# Designing a nanobody against a DUF2384 domain-containing protein

Target, a DUF2384 domain-containing protein from Oxalobacteraceae: MTSATASKIPLPELESAIETLAIQVFKMVQESGNPAGFDASSWVRHWIHLPLPALGGKTPASYLSSSEGRRFISNVLAMTQSGAYA

Starting nanobody, numbered sequentially: QVQLVESGGGLVQAGGSLRLSCAASGSTHGIDRMGWYRQAPGKERELVAAIDLFTDSTYYADSVKGRFTISRDNAKNTVYLQMNSLKPEDTAVYYCAAEAMLFGRTYWGQGTQVTVSS

All structures and binding changes described here are computed predictions, not experimental observations.

## 1. Two neighbours in CDR3

Q: What does p.Leu102Tyr/p.Phe103Trp do to the predicted strength of the complex?

A: It weakens it. In the starting design, our first template, binder Leu102 lies against target Met28, Trp43, Leu77 and Thr80, and binder Phe103 also touches Thr80. The variant cannot be placed reliably. Enlarging both neighbours may crowd this helical surface, though neither can be blamed individually.

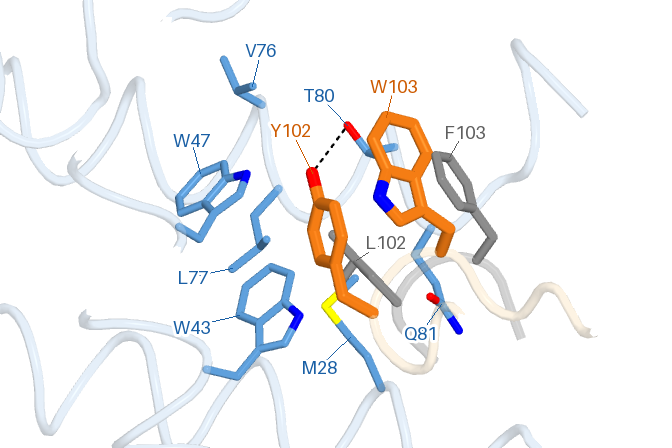
p.Leu102Tyr/p.Phe103Trp near target Met28, Trp43, Leu77 and Thr80, with old side chains gray, new ones orange and target residues blue. Dashes in these pictures mark polar contacts in a single prediction; a bond that most other predictions lack is treated as absent in the text.

## 2. Positions 32 and 54

Q: For predicted binding, is p.Asp32Ser/p.Phe54Tyr an upgrade or a downgrade?

A: A downgrade. Asp32 in the binder's CDR1 hydrogen-bonds to target Trp43, while Phe54 in CDR2 rests against target Trp43 and His46. No dependable pose emerges. Serine may be too short to keep the hydrogen bond.

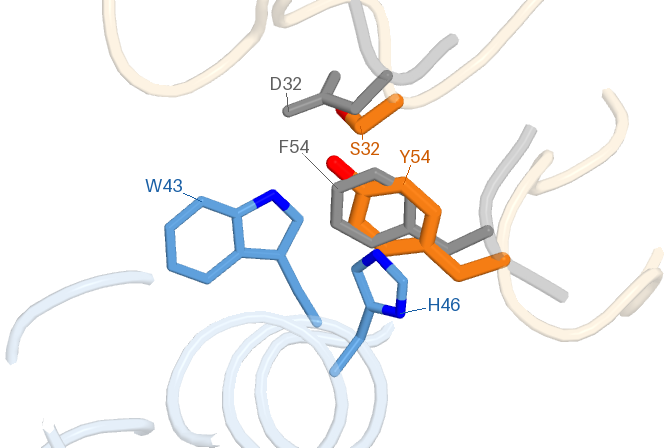
p.Asp32Ser/p.Phe54Tyr beside target Trp43 and His46.

## 3. Two rings in CDR2

Q: What verdict would you give p.Phe54Tyr/p.Tyr59Ala?

A: Unfavourable; predicted binding goes down, and the pose is uncertain. Position 54 gains only a hydroxyl, but binder Tyr59 loses the ring that covers Ala36 and Gly37 in a target loop. That lost cover could be the cost.

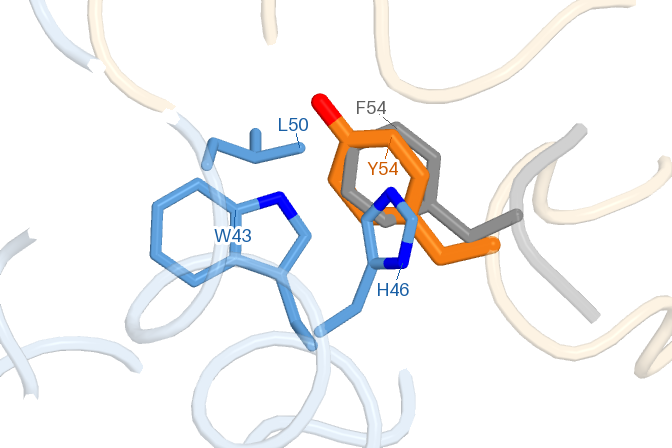
p.Phe54Tyr with target Trp43, His46 and Leu50.

## 4. Positions 33 and 101

Q: What does p.Arg33Leu/p.Met101Gln do to the modelled complex?

A: It weakens it, leaving no trustworthy pose. Binder Arg33 hydrogen-bonds to the backbone of target Asn34 and Ala36, which a leucine side chain cannot do. Binder Met101 meets target Val29 and Phe38, nonpolar company for a polar glutamine. Either mismatch could matter.

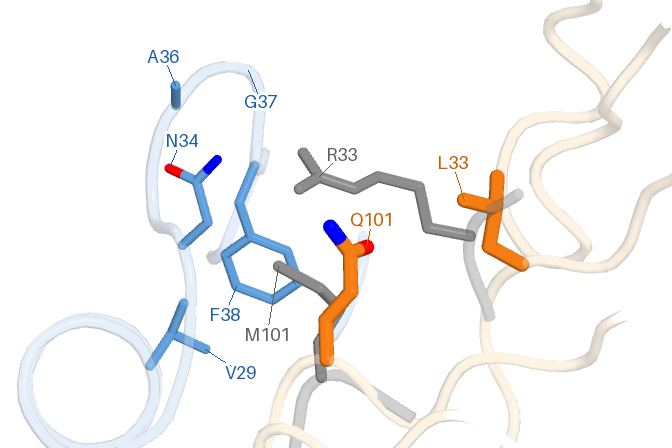
p.Arg33Leu/p.Met101Gln near target Val29, Asn34, Ala36 and Phe38.

## 5. Positions 54 and 55

Q: Is p.Phe54Tyr/p.Thr55Ser an upgrade or a downgrade for predicted binding?

A: An upgrade, and it becomes the template. Binder Tyr54 keeps target Trp43 and His46 and adds Ser42. Where binder Thr55 only grazed Ser42, Ser55 hydrogen-bonds to target Asp39. Binder Asp52 now bonds to the backbone of Asp39, and binder Asp32 reaches target Phe38.

Shedding threonine's methyl may let CDR2 settle closer, although the two substitutions share the credit. Tyr54 can evidently be accommodated, which casts suspicion on its partners in variants 2 and 3.

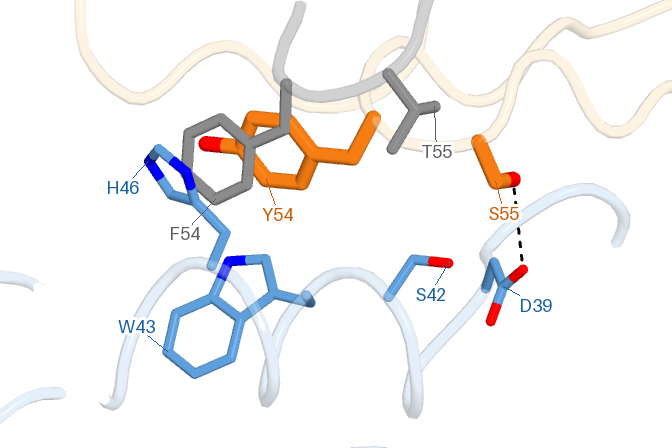
p.Phe54Tyr/p.Thr55Ser with target Asp39, Ser42, Trp43 and His46.

## 6. Positions 55 and 59

Q: What is your verdict on p.Ser55Tyr/p.Tyr59Phe?

A: Unfavourable; predicted binding drops sharply, with no reliable pose. A bulky ring at binder position 55 probably cannot reproduce serine's close hydrogen bond to target Asp39. Binder Tyr59, beside target Ala36, also loses its hydroxyl, at an unknown cost.

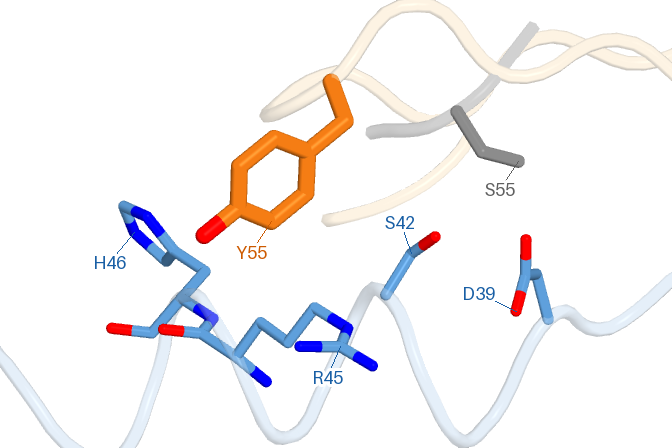
p.Ser55Tyr among target Asp39, Ser42, Arg45 and His46.

## 7. Positions 57 and 102

Q: What does p.Ser57Arg/p.Leu102Tyr do to predicted binding strength?

A: It strengthens it, giving a new template. Binder Ser57 hardly reached target Gly37 and Asp39. Arg57 lies along Asp39, whose charge it complements, and hydrogen-bonds to the backbone of target Phe38.

Binder Tyr102 retains leucine's contacts with target Met28, Trp43 and Gln81, including a bond from its own backbone to Gln81. It adds Val25, Leu77 and Thr80, and hydrogen-bonds to the Leu77 backbone. A ring with a polar tip seems to suit this largely nonpolar patch, though Arg57 may contribute too. Variant 1 may therefore have suffered from Trp103, or from its earlier CDR2.

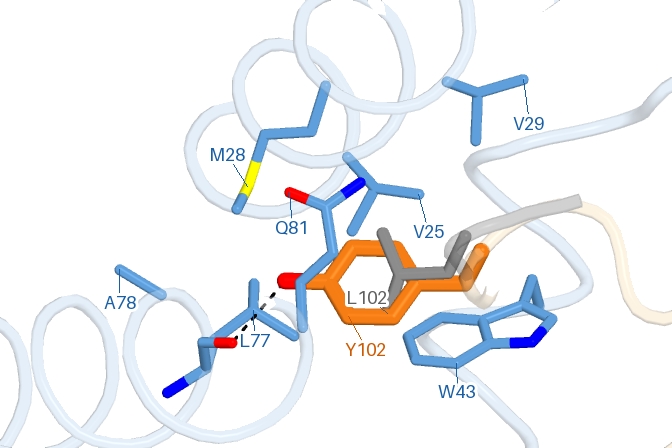
p.Leu102Tyr with target Val25, Met28, Trp43, Leu77 and Gln81.

## 8. Positions 101 and 102

Q: For modelled binding, is p.Met101Pro/p.Tyr102Pro an upgrade or a downgrade?

A: A large downgrade. Binder Pro101 still touches target Val29 and Phe38. Pro102 keeps Val25 and Trp43 and adds Val29 and Phe38, but gives up Met28, Leu77, Thr80, Gln81 and both hydrogen bonds. Proline has neither tyrosine's reach nor a backbone NH.

Elsewhere, binder Asp52 loses its bond to target Asp39, and new contacts, such as binder Leu47 with target Ala36, apparently fail to compensate. Two rigid residues may reposition the whole binder.

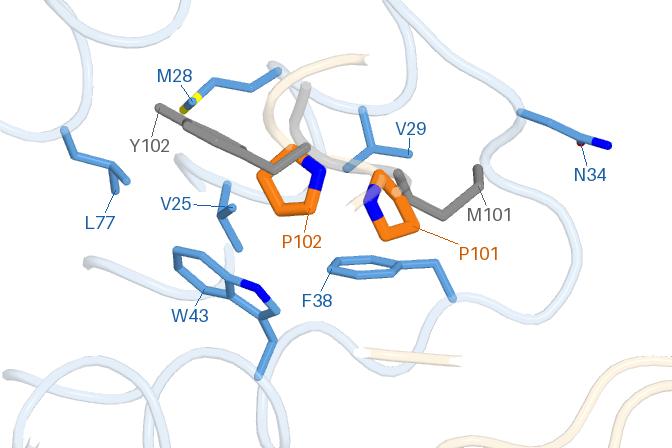
p.Met101Pro/p.Tyr102Pro near target Val25, Val29, Phe38 and Trp43.

## 9. Positions 101 and 102 again

Q: What verdict would you give p.Met101Phe/p.Tyr102Leu?

A: Unfavourable; predicted binding falls steeply and the pose is unresolved. Leucine served in earlier templates, but it lacks the hydroxyl that can reach the backbone of target Leu77. Phenylalanine at 101 may also be too bulky beside target Val29 and Phe38.

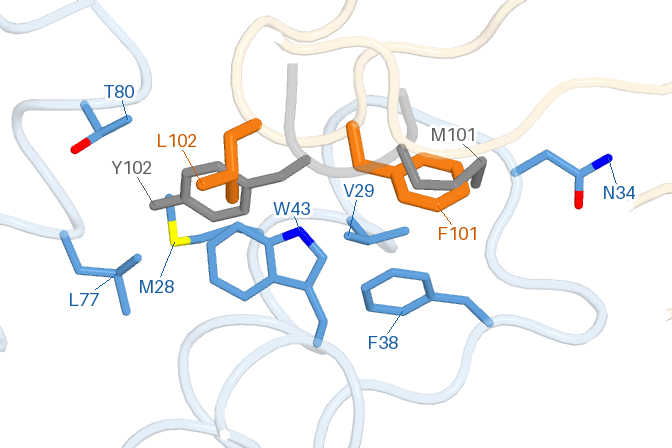
p.Met101Phe/p.Tyr102Leu near target Met28, Val29, Phe38 and Leu77.

## 10. Positions 52 and 54

Q: What does p.Asp52Arg/p.Tyr54Asp do to the computed complex?

A: It weakens it greatly, and no convincing pose remains. Arginine might look attractive near target Asp39, but binder Asp52 bonds to that residue's backbone, probably as an acceptor, a role arginine's side chain cannot fill. Aspartate at 54 also removes the ring lying against target Ser42, Trp43 and His46.

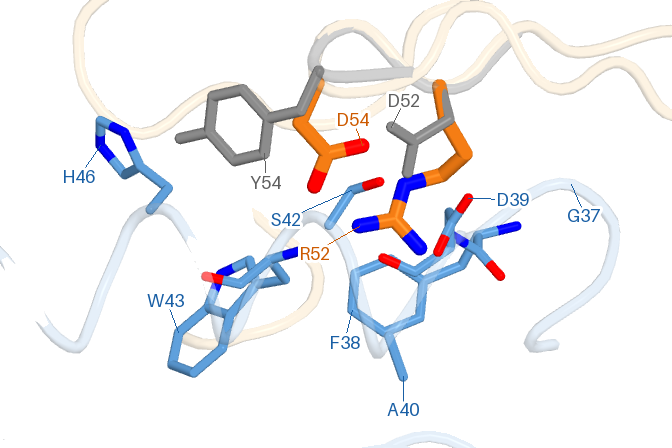
p.Asp52Arg/p.Tyr54Asp laid onto the template's pose, near target Asp39, Ser42, Trp43 and His46.

## 11. Positions 33 and 59

Q: Is p.Arg33Lys/p.Tyr59Pro a predicted upgrade or downgrade?

A: A large downgrade, without a reliable pose. Lysine keeps the charge of binder Arg33 but lacks its branched tip, which may be needed to bridge the backbone of target Asn34 and Ala36. Proline at 59 removes the ring beside Ala36 and could distort the binder's strand.

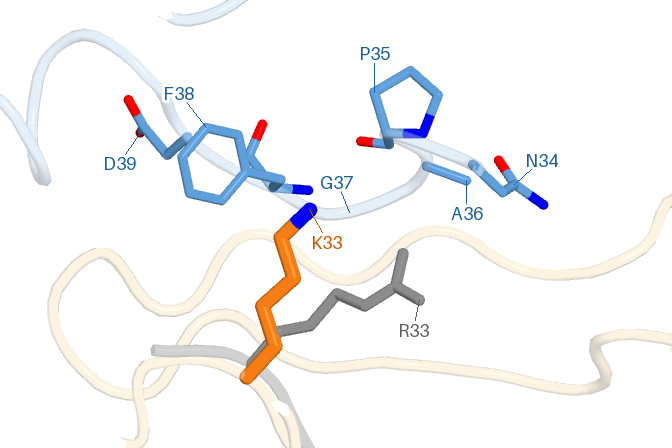
p.Arg33Lys laid onto the template's pose, beside the target loop from Asn34 to Asp39.

## 12. Positions 52 and 59

Q: How would you judge p.Asp52Gly/p.Tyr59Ala?

A: Unfavourable; modelled binding is far lower and the placement uncertain. The binder loses the side chains that bond to target Asp39 and cover target Ala36, plausibly loosening its hold on that loop at two points.

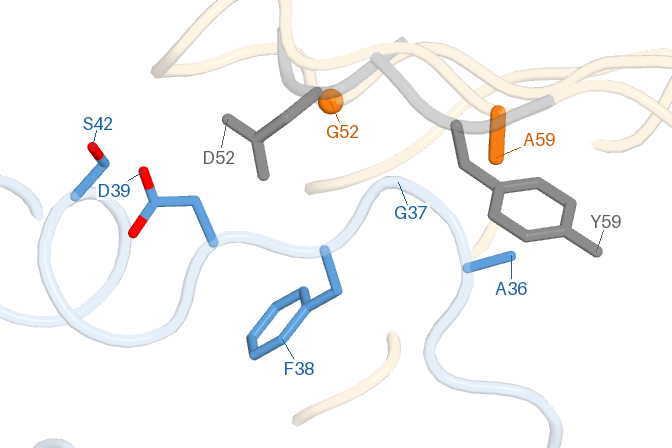
p.Asp52Gly/p.Tyr59Ala with target Ala36, Gly37 and Asp39.

## 13. Positions 52 and 54 again

Q: What does p.Asp52Glu/p.Tyr54Trp do to predicted binding?

A: It weakens it severely, leaving no credible pose. Both substitutions preserve chemical character but add size. Glutamate may overshoot the backbone of target Asp39, and tryptophan may fit poorly against target Trp43 and His46.

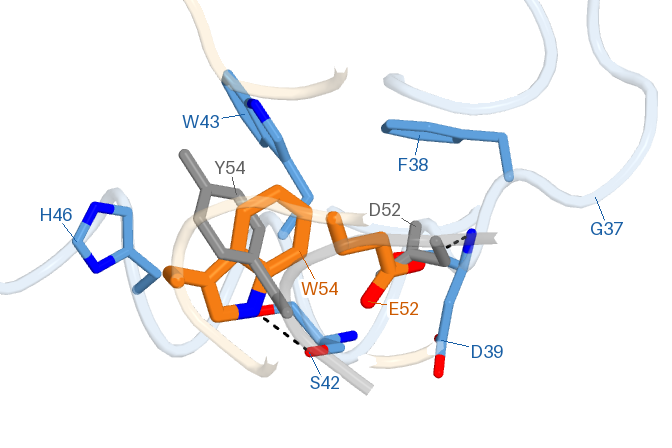
p.Asp52Glu/p.Tyr54Trp near target Asp39, Ser42, Trp43 and His46.

## 14. Positions 101 and 106

Q: For predicted binding, is p.Met101Val/p.Thr106Ser an upgrade or a downgrade?

A: An upgrade, carried forward as the template. Binder Val101 keeps methionine's contacts with target Val29 and Phe38, while position 106 makes no lasting contact before or after. Binder Arg33 gains target Gly37, Tyr102 gains target Val29, and Phe103 gains target Trp43. A compact nonpolar residue may let its neighbours approach, though an indirect effect of Ser106 remains possible.

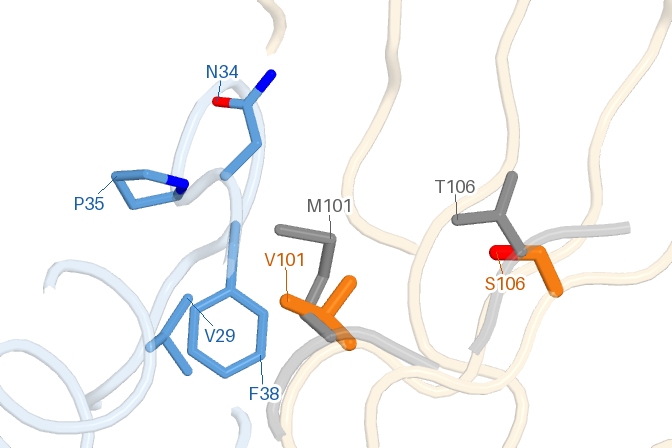
p.Met101Val/p.Thr106Ser, with target Val29, Asn34, Pro35 and Phe38.

## 15. Positions 32 and 53

Q: What verdict does p.Asp32Ser/p.Leu53Gly deserve?

A: Unfavourable; predicted binding drops heavily, with no settled pose. Binder Asp32 touches target Phe38 and hydrogen-bonds to Trp43, and serine here accompanies a loss for the second time. Binder Leu53 has no consistent target contact, but glycine could make CDR2 too flexible.

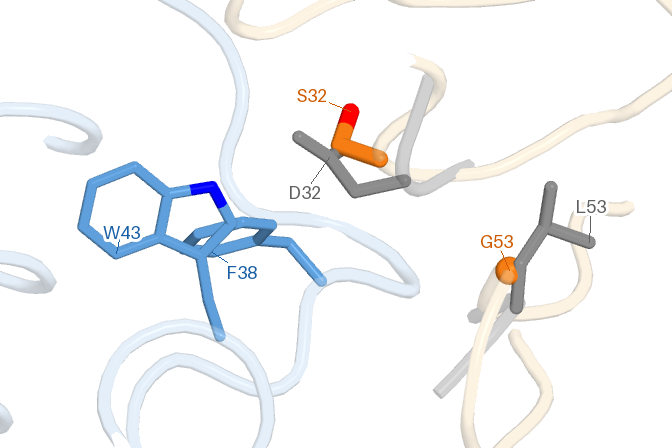
p.Asp32Ser/p.Leu53Gly laid onto the template's pose, with target Phe38 and Trp43.

## 16. Positions 33 and 55

Q: What does p.Arg33Asn/p.Ser55Met do to the modelled strength of the complex?

A: It weakens it greatly, and the binder has no reliable placement. Asparagine is probably too short for arginine's bonds to target Asn34 and Ala36. Methionine lacks the hydroxyl that binder Ser55 offers target Asp39.

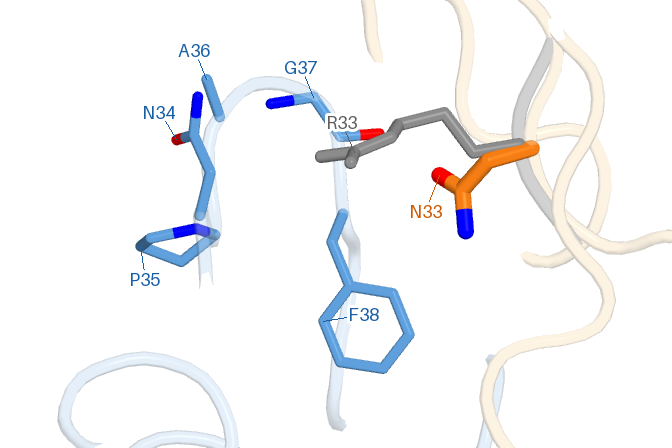
p.Arg33Asn laid onto the template's pose, beside target Asn34, Ala36 and Gly37.

## 17. Positions 52 and 102

Q: Is p.Asp52Arg/p.Tyr102Asn an upgrade or a downgrade in predicted binding?

A: A large downgrade, with the pose in doubt. Arginine again replaces the binder's link to the backbone of target Asp39. Small, polar asparagine is unlikely to replace tyrosine's broad contact with target Val25, Met28, Val29, Trp43 and Leu77.

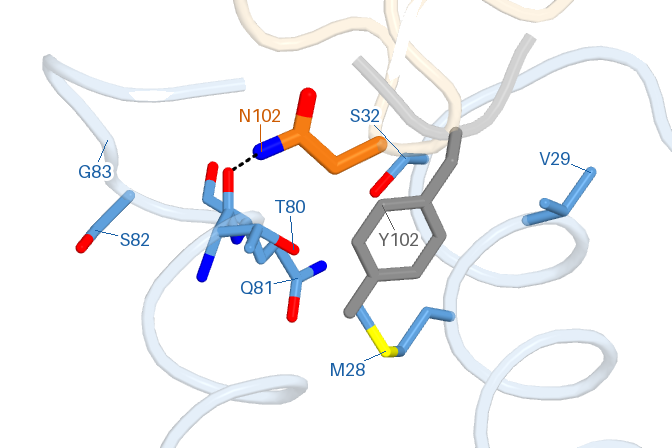
p.Tyr102Asn with target Met28, Val29, Thr80 and Gln81.

## What this target asks of a binder

The best design is variant 14, which carries p.Phe54Tyr/p.Thr55Ser/p.Ser57Arg/p.Met101Val/p.Tyr102 in place of Leu102, plus p.Thr106Ser. It is predicted to bind far better than the starting nanobody, with moderate confidence in its interface.

Final sequence: QVQLVESGGGLVQAGGSLRLSCAASGSTHGIDRMGWYRQAPGKERELVAAIDLYSDRTYYADSVKGRFTISRDNAKNTVYLQMNSLKPEDTAVYYCAAEAVYFGRSYWGQGTQVTVSS

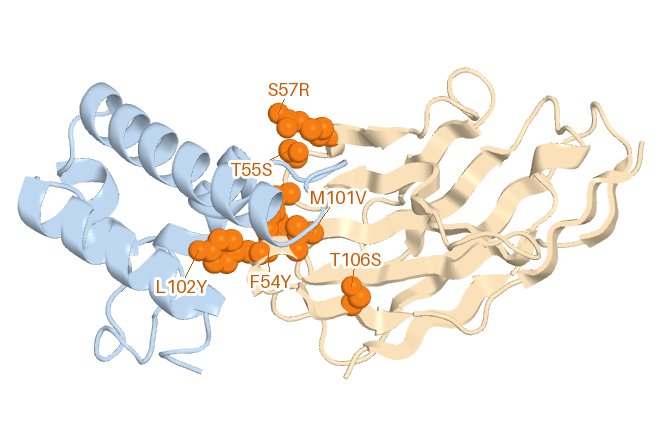
The final complex, with the target pale blue, the binder pale orange and side chains that differ from the start as orange spheres.

Against the target's helices, the predictions favour compact, nonpolar Val101 beside Tyr102, which spans the patch around target Met28 and Trp43 and hydrogen-bonds to Leu77 and Gln81. Binder Phe103 adds cover at target Trp43, Thr80 and Gln81. Binder Asp32 supplies a hydrogen bond to Trp43, and Tyr54 supplies a ring against it, along with a bond to target His46 in the final model.

Along the target loop from Asn34 to Asp39, they favour polar side chains of the right length: binder Arg33 and Asp52 for backbone bonds, and small Ser55 and positive Arg57 beside target Asp39. The ring of binder Tyr59 covers target Ala36.

They discourage replacing binder Asp32, Arg33, Asp52 or Tyr59, adding bulk at 55 or 101, and putting prolines at 101 and 102. Because every variant changes two residues, these preferences are inferences from pairs of substitutions.